The target is a PilT domain-containing protein from Pseudanabaena sp. ABRG5-3, possibly just one domain of it.

Target sequence: MNRHFVLDNNILVSALLVKNSAPFWVIKKVEEMGVILYSEATLLELNQVLNRKKFIKYFTVEEKQEFIVKLIESAEFN

The site is mostly helical and mixes hydrophobic side chains with polar and charged ones. The binder is an antibody Fv.

Starting design: VH: QVQLVQSGAEVKKPGSSVKVSCEASGVTFNKYYISWVRQAPGQGLEWMGGISPKYGTANYAQKFQGRVTITADGLTSTVYMELSRLRSEDTAVYFCARGQSDYGGRGGYLDIWGQGTMVTVSA VL: DIQMTQSPSSLSASVGDRVTITCRASQSVYLFLNWYQQKPGKAPSLLIFSVTDLQSGVPSRFSGSGSGTDFTLTISSLQPEDFATYYCQQSYRTPVTFGQGTKVEIK

Folding the sequences together gives this model.
């Protein structure tokens, strides 16, 4: 059974900021149970949020890109 | 300060091979993808291939498959690009560039470029 | 392969002009769209990565926008040092591909 999940960008931001946090494990669990639904517009919004002053100090550019690539590879875009 | 320093200009005859080196300094060599991009006189940029030194995995553009070999030496932090069976249309400046991603060999955006190596192929 | 098409191929502009360069991908490249500046006799230099992100040291007059297949580089007020050739590049899939370039010249 292939379930579809919609995750708020706030959950995705939190998962990137704190590895092994509850949001991090929610994403891992969702990936085991089904597929994340996402969009290119929401992806651009995520990138803009991650570039905000209060967040950019918590990760490298490489970590952000790695996270986004993994999201693209595991998500279904519509 | 991170730099990519390439070997010097070369003049080659058709049918021969050229090997250009690209030495990285000021950076952890194994963390980054190194691409090779060439530019013929008056022309645009053409990606030839690249290598992930961490995984030893090279990728090549189909146009160059069978003629190009890209290798890495972790001891000297140097990547090499060898192009064989040279033709006059291979006359170009060859750049190495650091890609920001070692996940799956995607090439990434190229944030640091070598100075370029002019290779001239003429009879 | 993902083909990248820039428009225009060249343009003439005056210092202070707003300049817009477009780039179209043959399929979605998501956020993996980057812009480079190249001056004659020099290696390219990264201006913008991930569509909108300015590389360190790049002036704020440069900005990028777009998503999916359609992207734009904007120079809000052209300066003398901005006369160069600009390339877009997708970094989503190998082979990595560049647009054909846009030459920005002094009017």
């Amino acid at each position: 059974m292939n379930r579809h999940f919609v995750l708020d960008n706030n959950i995705l931001v939190s998962a990137l900021l704190v590895k092994n946090s509850a949001p991090f494990w929610v994403i891992k669990k969702v990936e085991e149970m089904g597929v994340i639904l996402y969009s290119e517009a929401t992806l651009l919004e995520l990138n803009q949020v991650l570039n905000r002053k209060k967040f950019i100090k918590y990760f490298t550019v490489e970590e952000k890109q790695e996270f986004i690539v993994k999201l693209i590879e595991s998500a279904e875009f519509n | 300060q991170v730099q990519l320093v390439q070997s010097g200009a070369e003049v080659k005859k058709p049918g021969s091979s050229v090997k250009v080196s690209c030495e990285a300094s000021g950076v952890t060599f194994n963390k980054y993808y190194i691409s090779w991009v060439r530019q013929a006189p008056g022309q645009g940029l053409e990606w030839m291939g690249g290598i992930s030194p961490k995984y030893g995995t090279a990728n090549y553009a189909q146009k160059f498959q069978g003629r190009v070999t890209i290798t890495a030496d972790g001891l000297t932090s140097t990547v090499y690009m060898e192009l064989s069976r040279l033709r006059s249309e291979d006359t170009a400046v060859y750049f190495c560039a650091r890609g920001q991603s070692d996940y799956g060999g995607r090439g990434g955006y190229l944030d640091i470029w070598g100075q370029g190596t002019m290779v001239t192929v003429s009879a | 392969d993902i083909q990248m098409t820039q428009s225009p191929s060249s343009l003439s502009a005056s210092v202070g002009d707003r300049v817009t360069i477009t780039c179209r991908a043959s399929q979605s490249v998501y956020l993996f769209l980057n812009w480079y500046q190249q001056k004659p006799g020099k290696a390219p230099s990264l201006l913008i990565f991930s569509v909108t992100d300015l590389q360190s040291g790049v002036p704020s007059r440069f900005s990028g926008s777009g998503s999916g297949t359609d992207f734009t580089l904007t120079i809000s007020s052209l300066q003398p040092e901005d006369f160069a050739t600009y390339y877009c590049q997708q970094s989503y899939r190998t082979p990595v591909t560049f647009g054909q370039g846009t030459k920005v010249e002094i009017k």

Binder residues are labelled HC (heavy chain) or LC (light chain) and numbered sequentially along each chain; unlabelled residues are the target's. Every structure and binding effect here is computed, not measured. Each mutant is made from, and compared with, the best design so far, called the incumbent.

## Mutant 1

Q: HC Gln100 packs against Glu62 and hydrogen-bonds to it, while LC Thr52 grazes Leu44, Asn47 and Asn51. Is HC Q100N with LC T52Y a neutral change?

A: No, it is predicted to be detrimental. No reliable pose emerges. The shorter amide may fall short of Glu62, or the tyrosine may crowd the interface, but the effects cannot be separated.

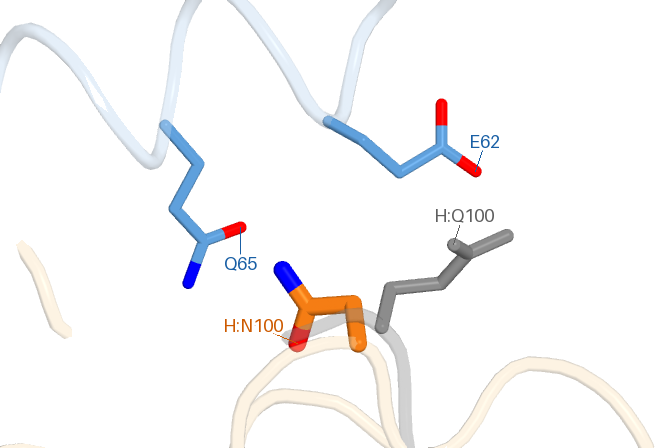
HC Q100N is laid onto the earlier pose, with the old side chain gray, the new one orange, and target residues Glu62 and Gln65 blue. Throughout, dashed lines are the polar contacts of just the one model drawn; a bond that most other predictions lack is treated as absent in the text.

## Mutant 2

Q: HC Lys54, in CDR-H2, has no stable target contact. What is the effect of HC K54R?

A: Neutral: predicted binding is about the same. Arginine finds no partner either, so this swap of positive residues probably lies outside the interface. HC Gln100 loses its hydrogen bond to Glu62 at no evident cost.

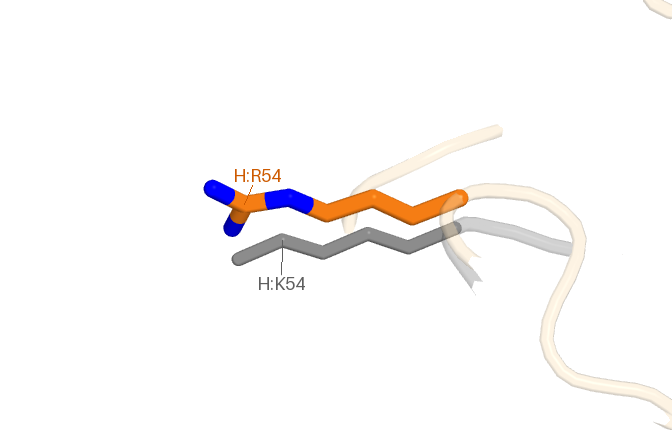
HC K54R is shown with the old binder laid onto the new pose and no target residue near enough to draw.

## Mutant 3

Q: HC Arg106, in CDR-H3, forms a salt bridge with Glu73. Any binding benefit from HC R106F?

A: None. It is a predicted liability, and the mutant cannot be placed with confidence. Phenylalanine has no charge to pair with Glu73, which likely explains the loss.

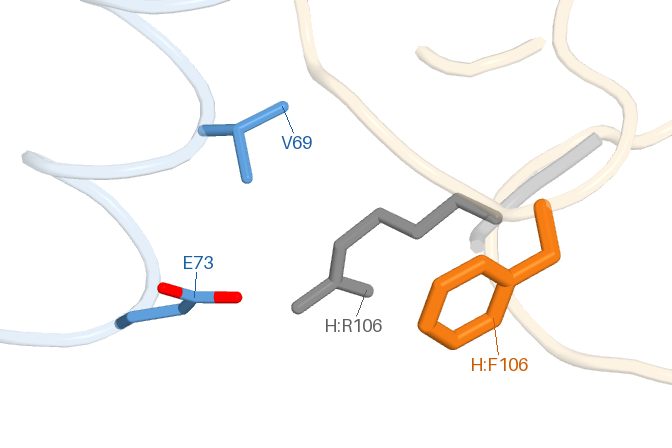
HC R106F is laid onto the earlier pose beside Val69 and Glu73.

## Mutant 4

Q: LC Tyr30, in CDR-L1, rests against Glu40, Leu43, Ile72 and Phe77. Is the LC Y30F mutant worse at binding than the incumbent?

A: No, their predictions are comparable, and the incumbent stays. Phenylalanine meets the same residues, suggesting that the ring matters more than the hydroxyl. The HC Gln100 hydrogen bond to Glu62 and the LC Leu31 contact with Leu44 drop out.

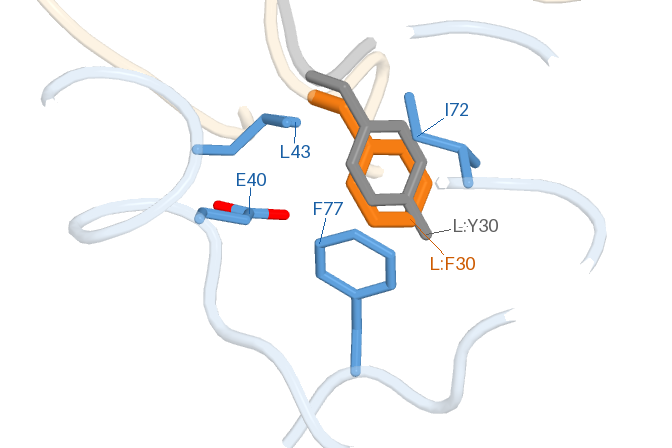
LC Y30F is shown with Glu40, Leu43, Ile72 and Phe77.

## Mutant 5

Q: HC Asp102, in CDR-H3, makes no lasting contact. Does HC D102L impair binding?

A: No, it improves predicted binding, and the mutant becomes the incumbent. Leucine lies against Gln65, and the LC Gly68 backbone gains a hydrogen bond to Glu40, although LC Leu31 leaves Ile68. The edit probably adds packing while removing a negative charge near the acidic Glu62 and Glu66.

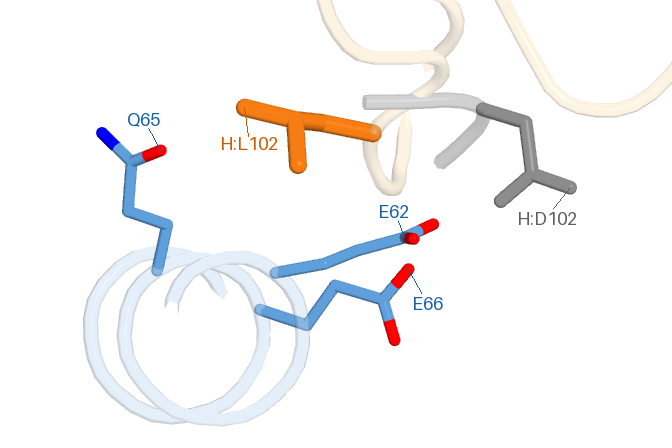
HC D102L is shown with Glu62, Gln65 and Glu66.

## Mutant 6

Q: LC Tyr30 covers Glu40, Leu43, Ile72 and Phe77. Is LC Y30G neutral as far as binding goes?

A: No, the computed loss is large. No dependable pose is found. Glycine presumably leaves this largely hydrophobic patch uncovered, and may also loosen the loop.

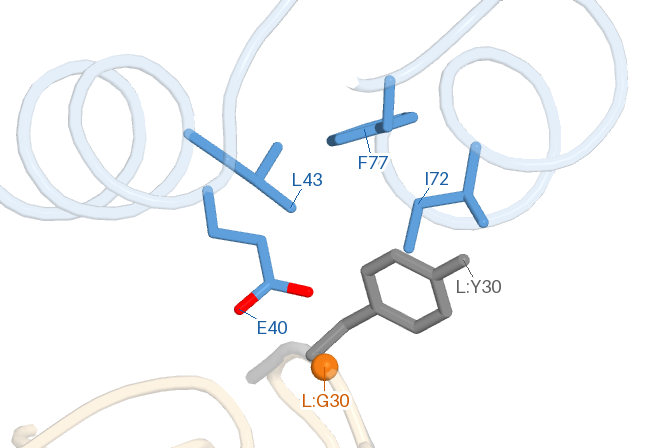
LC Y30G is laid onto the earlier pose beside Glu40, Leu43, Ile72 and Phe77.

## Mutant 7

Q: HC Leu102 touches Gln65, and LC Tyr30 sits on Glu40, Leu43, Ile72 and Phe77. What is the effect of HC L102N with LC Y30W?

A: Unfavourable: modelled binding suffers. Asparagine holds no contact, and tryptophan keeps Glu40 and Leu43 but trades Ile72 and Phe77 for Tyr38 and Ser39. Among other shifts, the HC Arg106 salt bridge to Glu73 breaks. The larger ring may fit poorly, but losing the leucine could also account for the result.

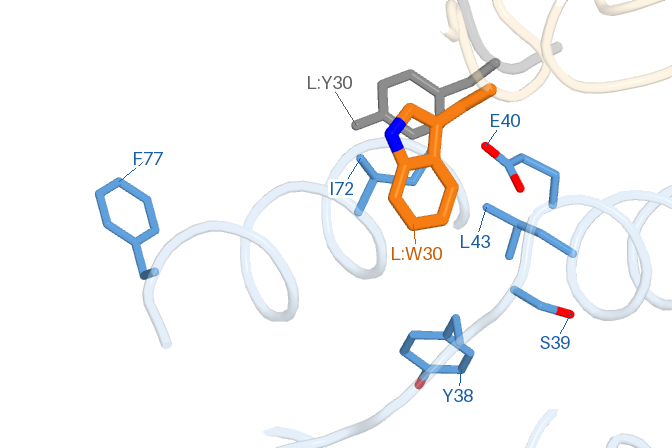
LC Y30W is shown with Tyr38, Ser39, Glu40, Leu43, Ile72 and Phe77.

## Mutant 8

Q: HC Ser101 has no regular partner, while LC Leu31, in CDR-L1, meets Leu43, Leu44 and Asn47. Any benefit from HC S101V with LC L31I?

A: No benefit and no harm are predicted, so neither edit is kept. The new valine only brushes Glu62. Isoleucine retains leucine's partners and adds Ile68, while LC Val51 reaches Leu44. A similar hydrophobic side chain seems to do much the same job.

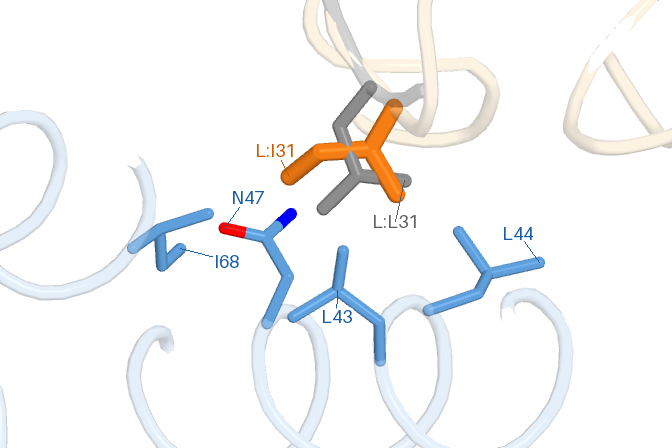
LC L31I is shown with Leu43, Leu44, Asn47 and Ile68.

## Mutant 9

Q: LC Tyr92, in CDR-L3, leans on Ile72. Is the LC Y92E mutant worse than the incumbent?

A: No, computed binding is comparable, and the incumbent stays. Glutamate makes no stable contact. Among other adjustments, HC Leu102 moves from Gln65 to Glu66 and the HC Gly107 backbone hydrogen-bonds to Gln65. Either the tyrosine contributes little or these shifts compensate.

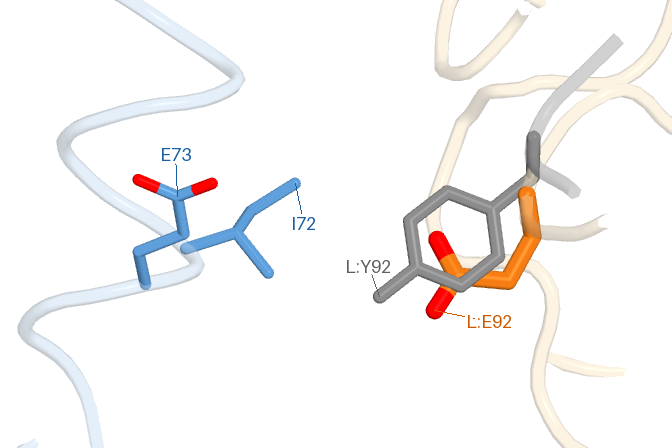
LC Y92E is shown with Ile72 and Glu73.

## Mutant 10

Q: HC Phe29, in CDR-H1, has no persistent target contact, whereas HC Tyr103, in CDR-H3, spans Glu66, Val69, Lys70 and Glu73. Does HC F29L with HC Y103P impair binding?

A: No, predicted binding improves, and both edits are carried forward. The new leucine also lacks a target partner, and proline touches only Glu66 and Val69, so the contacts do not explain the gain. Proline may stiffen the loop in a useful shape, but neither edit can be credited alone.

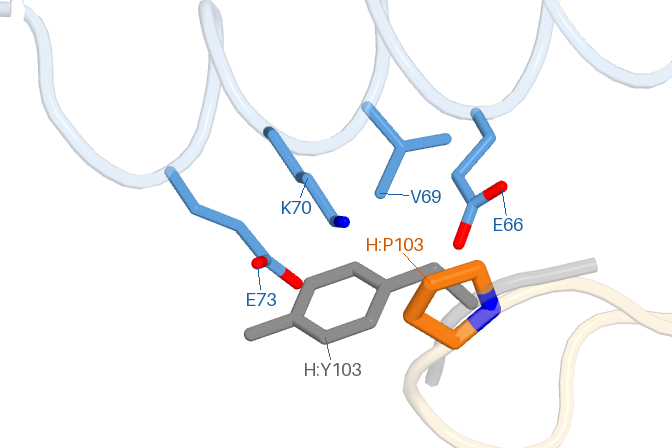
HC Y103P is shown with Glu66, Val69, Lys70 and Glu73.

## Mutant 11

Q: HC Tyr109, in CDR-H3, contacts Val61. Is HC Y109P a neutral change?

A: Yes, it is predicted to be neutral, and it is not kept. Proline just skims Gln65. HC Gln100 gains a hydrogen bond to the Glu62 backbone, while LC Gly68 loses its bond to Glu40 and HC Arg106 leaves Val69. The ring appears dispensable here.

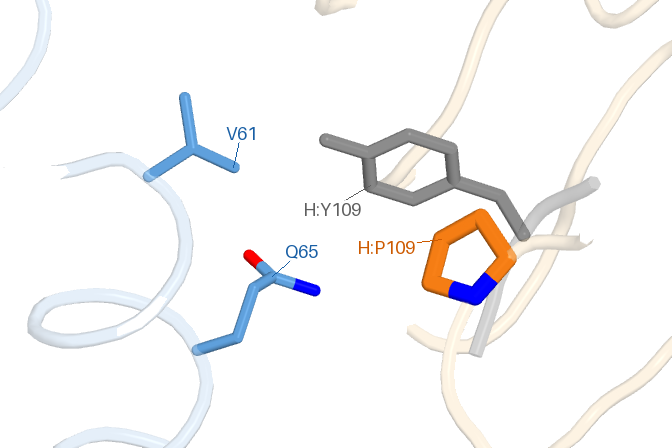
HC Y109P is shown with Val61 and Gln65.

## Mutant 12

Q: LC Asp53, in CDR-L2, hydrogen-bonds to Asn47 and Asn51 and forms a salt bridge with Lys64. How does LC D53Y affect binding?

A: Very unfavourably: predicted binding suffers greatly, and no trustworthy pose results. A bulky, uncharged tyrosine probably cannot replace a compact carboxylate that serves both amides and the lysine at once.

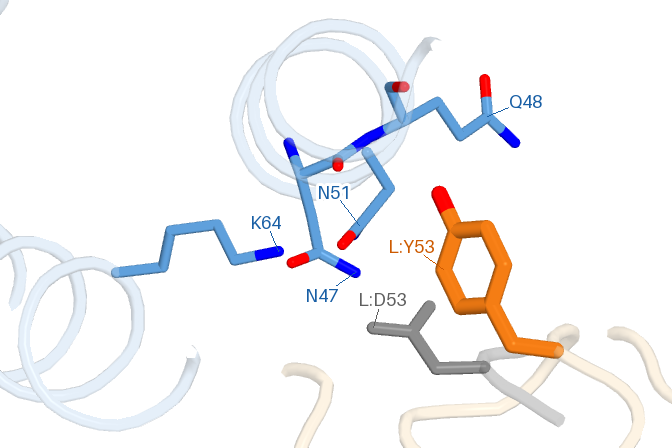
LC D53Y is laid onto the earlier pose beside Asn47, Gln48, Asn51 and Lys64.

## Mutant 13

Q: LC Phe32, in CDR-L1, presses on Ile68, Val69 and Ile72. Any binding benefit from LC F32L?

A: Yes, a predicted benefit, making this the new incumbent. Leucine keeps Val69 and Ile72. HC Gln100 hydrogen-bonds to the Glu62 backbone and LC Phe49 reaches Gln65, while HC Leu102 leaves Gln65 and HC Tyr109 leaves Val61. A smaller hydrophobic residue may let the binder settle better against the helix.

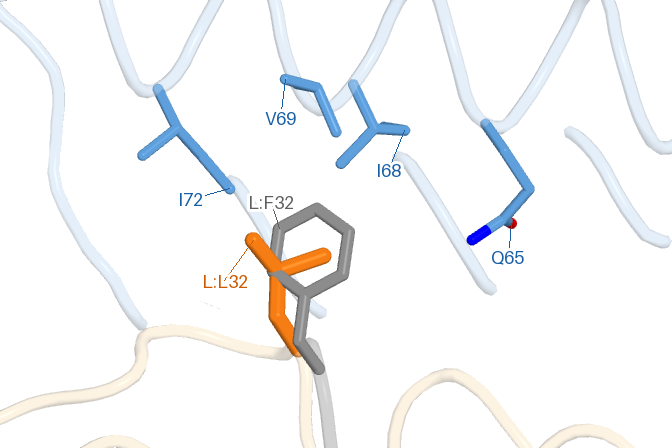
LC F32L is shown with Gln65, Ile68, Val69 and Ile72.

## Mutant 14

Q: LC Phe49, a framework residue, lies across Val61 and Gln65. Is the LC F49I mutant worse at binding than the incumbent?

A: Yes, it is predicted to be worse. Isoleucine hardly reaches Val61. HC Tyr109 regains that residue, and HC Gln100 shifts its packing from Glu62 to Gln65. The branched side chain likely lacks the ring's reach and flat surface.

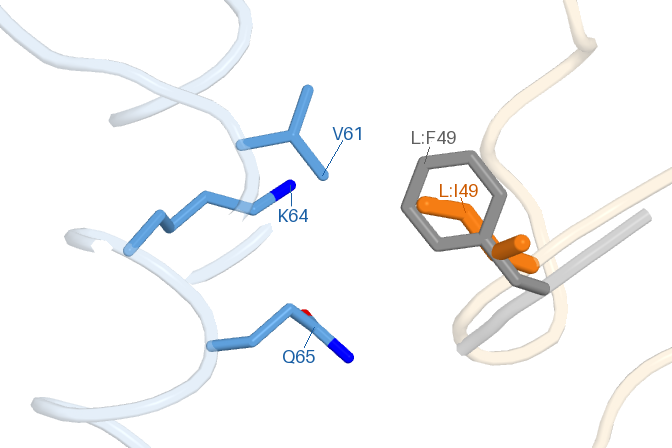
LC F49I is shown with Val61, Lys64 and Gln65.

## Mutant 15

Q: LC Leu31 nestles against Leu43, Leu44 and Asn47. Does LC L31Q impair binding?

A: Yes, modelled binding is impaired. Glutamine touches Leu43, Leu44 and Ile68 and hydrogen-bonds to the Leu44 backbone. That bond probably fails to repay the cost of taking an amide out of water and placing it among hydrophobic residues.

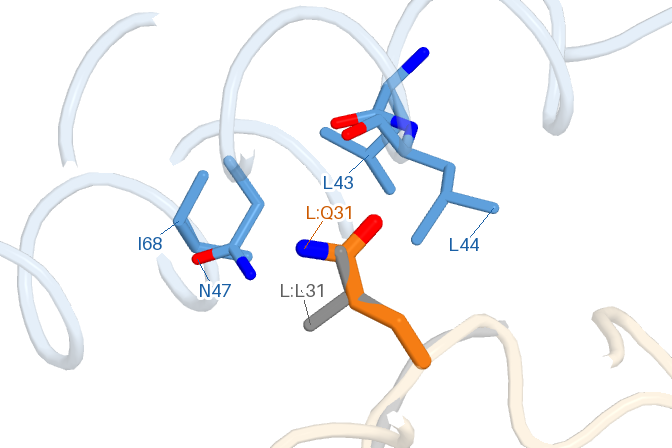
LC L31Q is shown with Leu43, Leu44, Asn47 and Ile68.

## Mutant 16

Q: In the incumbent, HC Pro103 touches Lys70, and LC Phe49 covers Val61 and Gln65. Is HC P103T with LC F49I neutral?

A: No, the pair is computed to be detrimental. Threonine only grazes Val69 and Glu73, as isoleucine does Val61 and Gln65. The HC Gly107 backbone gains a hydrogen bond to Gln65, while HC Gln100 loses its bond to Glu62. LC F49I is unfavourable alone and could explain this, leaving the threonine's effect uncertain.

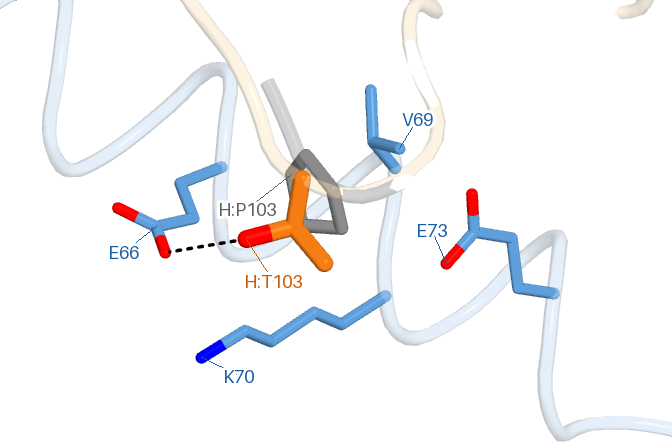
HC P103T is shown with Glu66, Val69, Lys70 and Glu73.

## The resulting design

Mutant 13 is the overall best, carrying HC F29L, HC D102L, HC Y103P and LC F32L. Its predicted binding is far better than the starting design's, and its interface is modelled with moderate confidence.

Final design: VH: QVQLVQSGAEVKKPGSSVKVSCEASGVTLNKYYISWVRQAPGQGLEWMGGISPKYGTANYAQKFQGRVTITADGLTSTVYMELSRLRSEDTAVYFCARGQSLPGGRGGYLDIWGQGTMVTVSA VL: DIQMTQSPSSLSASVGDRVTITCRASQSVYLLLNWYQQKPGKAPSLLIFSVTDLQSGVPSRFSGSGSGTDFTLTISSLQPEDFATYYCQQSYRTPVTFGQGTKVEIK

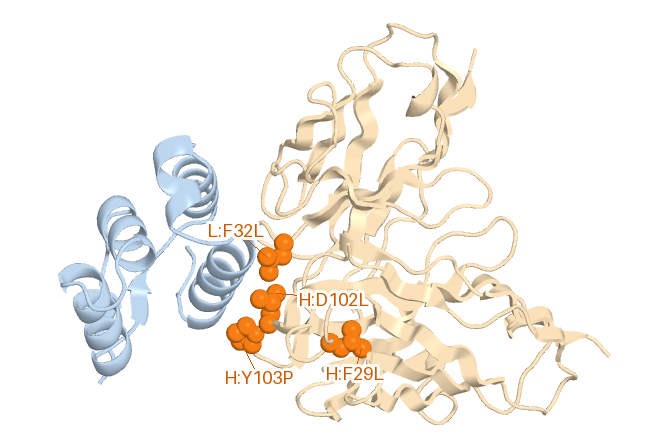
The whole final complex shows the target in pale blue, the binder in pale orange, and side chains that differ from the start as orange spheres.

## What the target wants

The predictions favour hydrophobic cover from CDR-L1. That means tyrosine or phenylalanine at LC 30 against Leu43, Ile72 and Phe77, leucine or probably isoleucine at LC 31 against Leu43 and Leu44, and leucine over phenylalanine at LC 32 against Val69 and Ile72. LC Phe49 extends this packing to Val61 and Gln65.

They also favour matched charges, with LC Asp53 engaging Lys64, Asn47 and Asn51, and HC Arg106 facing Glu73. Leucine is preferred to aspartate at HC 102. Support for HC Gln100 and HC Pro103 comes only from paired edits, while HC 54, HC 109 and LC 92 tolerate the replacements tried.

Above all, the predictions argue against stripping the side chain from LC 30 or putting a bulky neutral ring at LC 53. They also disfavour glutamine at LC 31, isoleucine at LC 49 and phenylalanine at HC 106.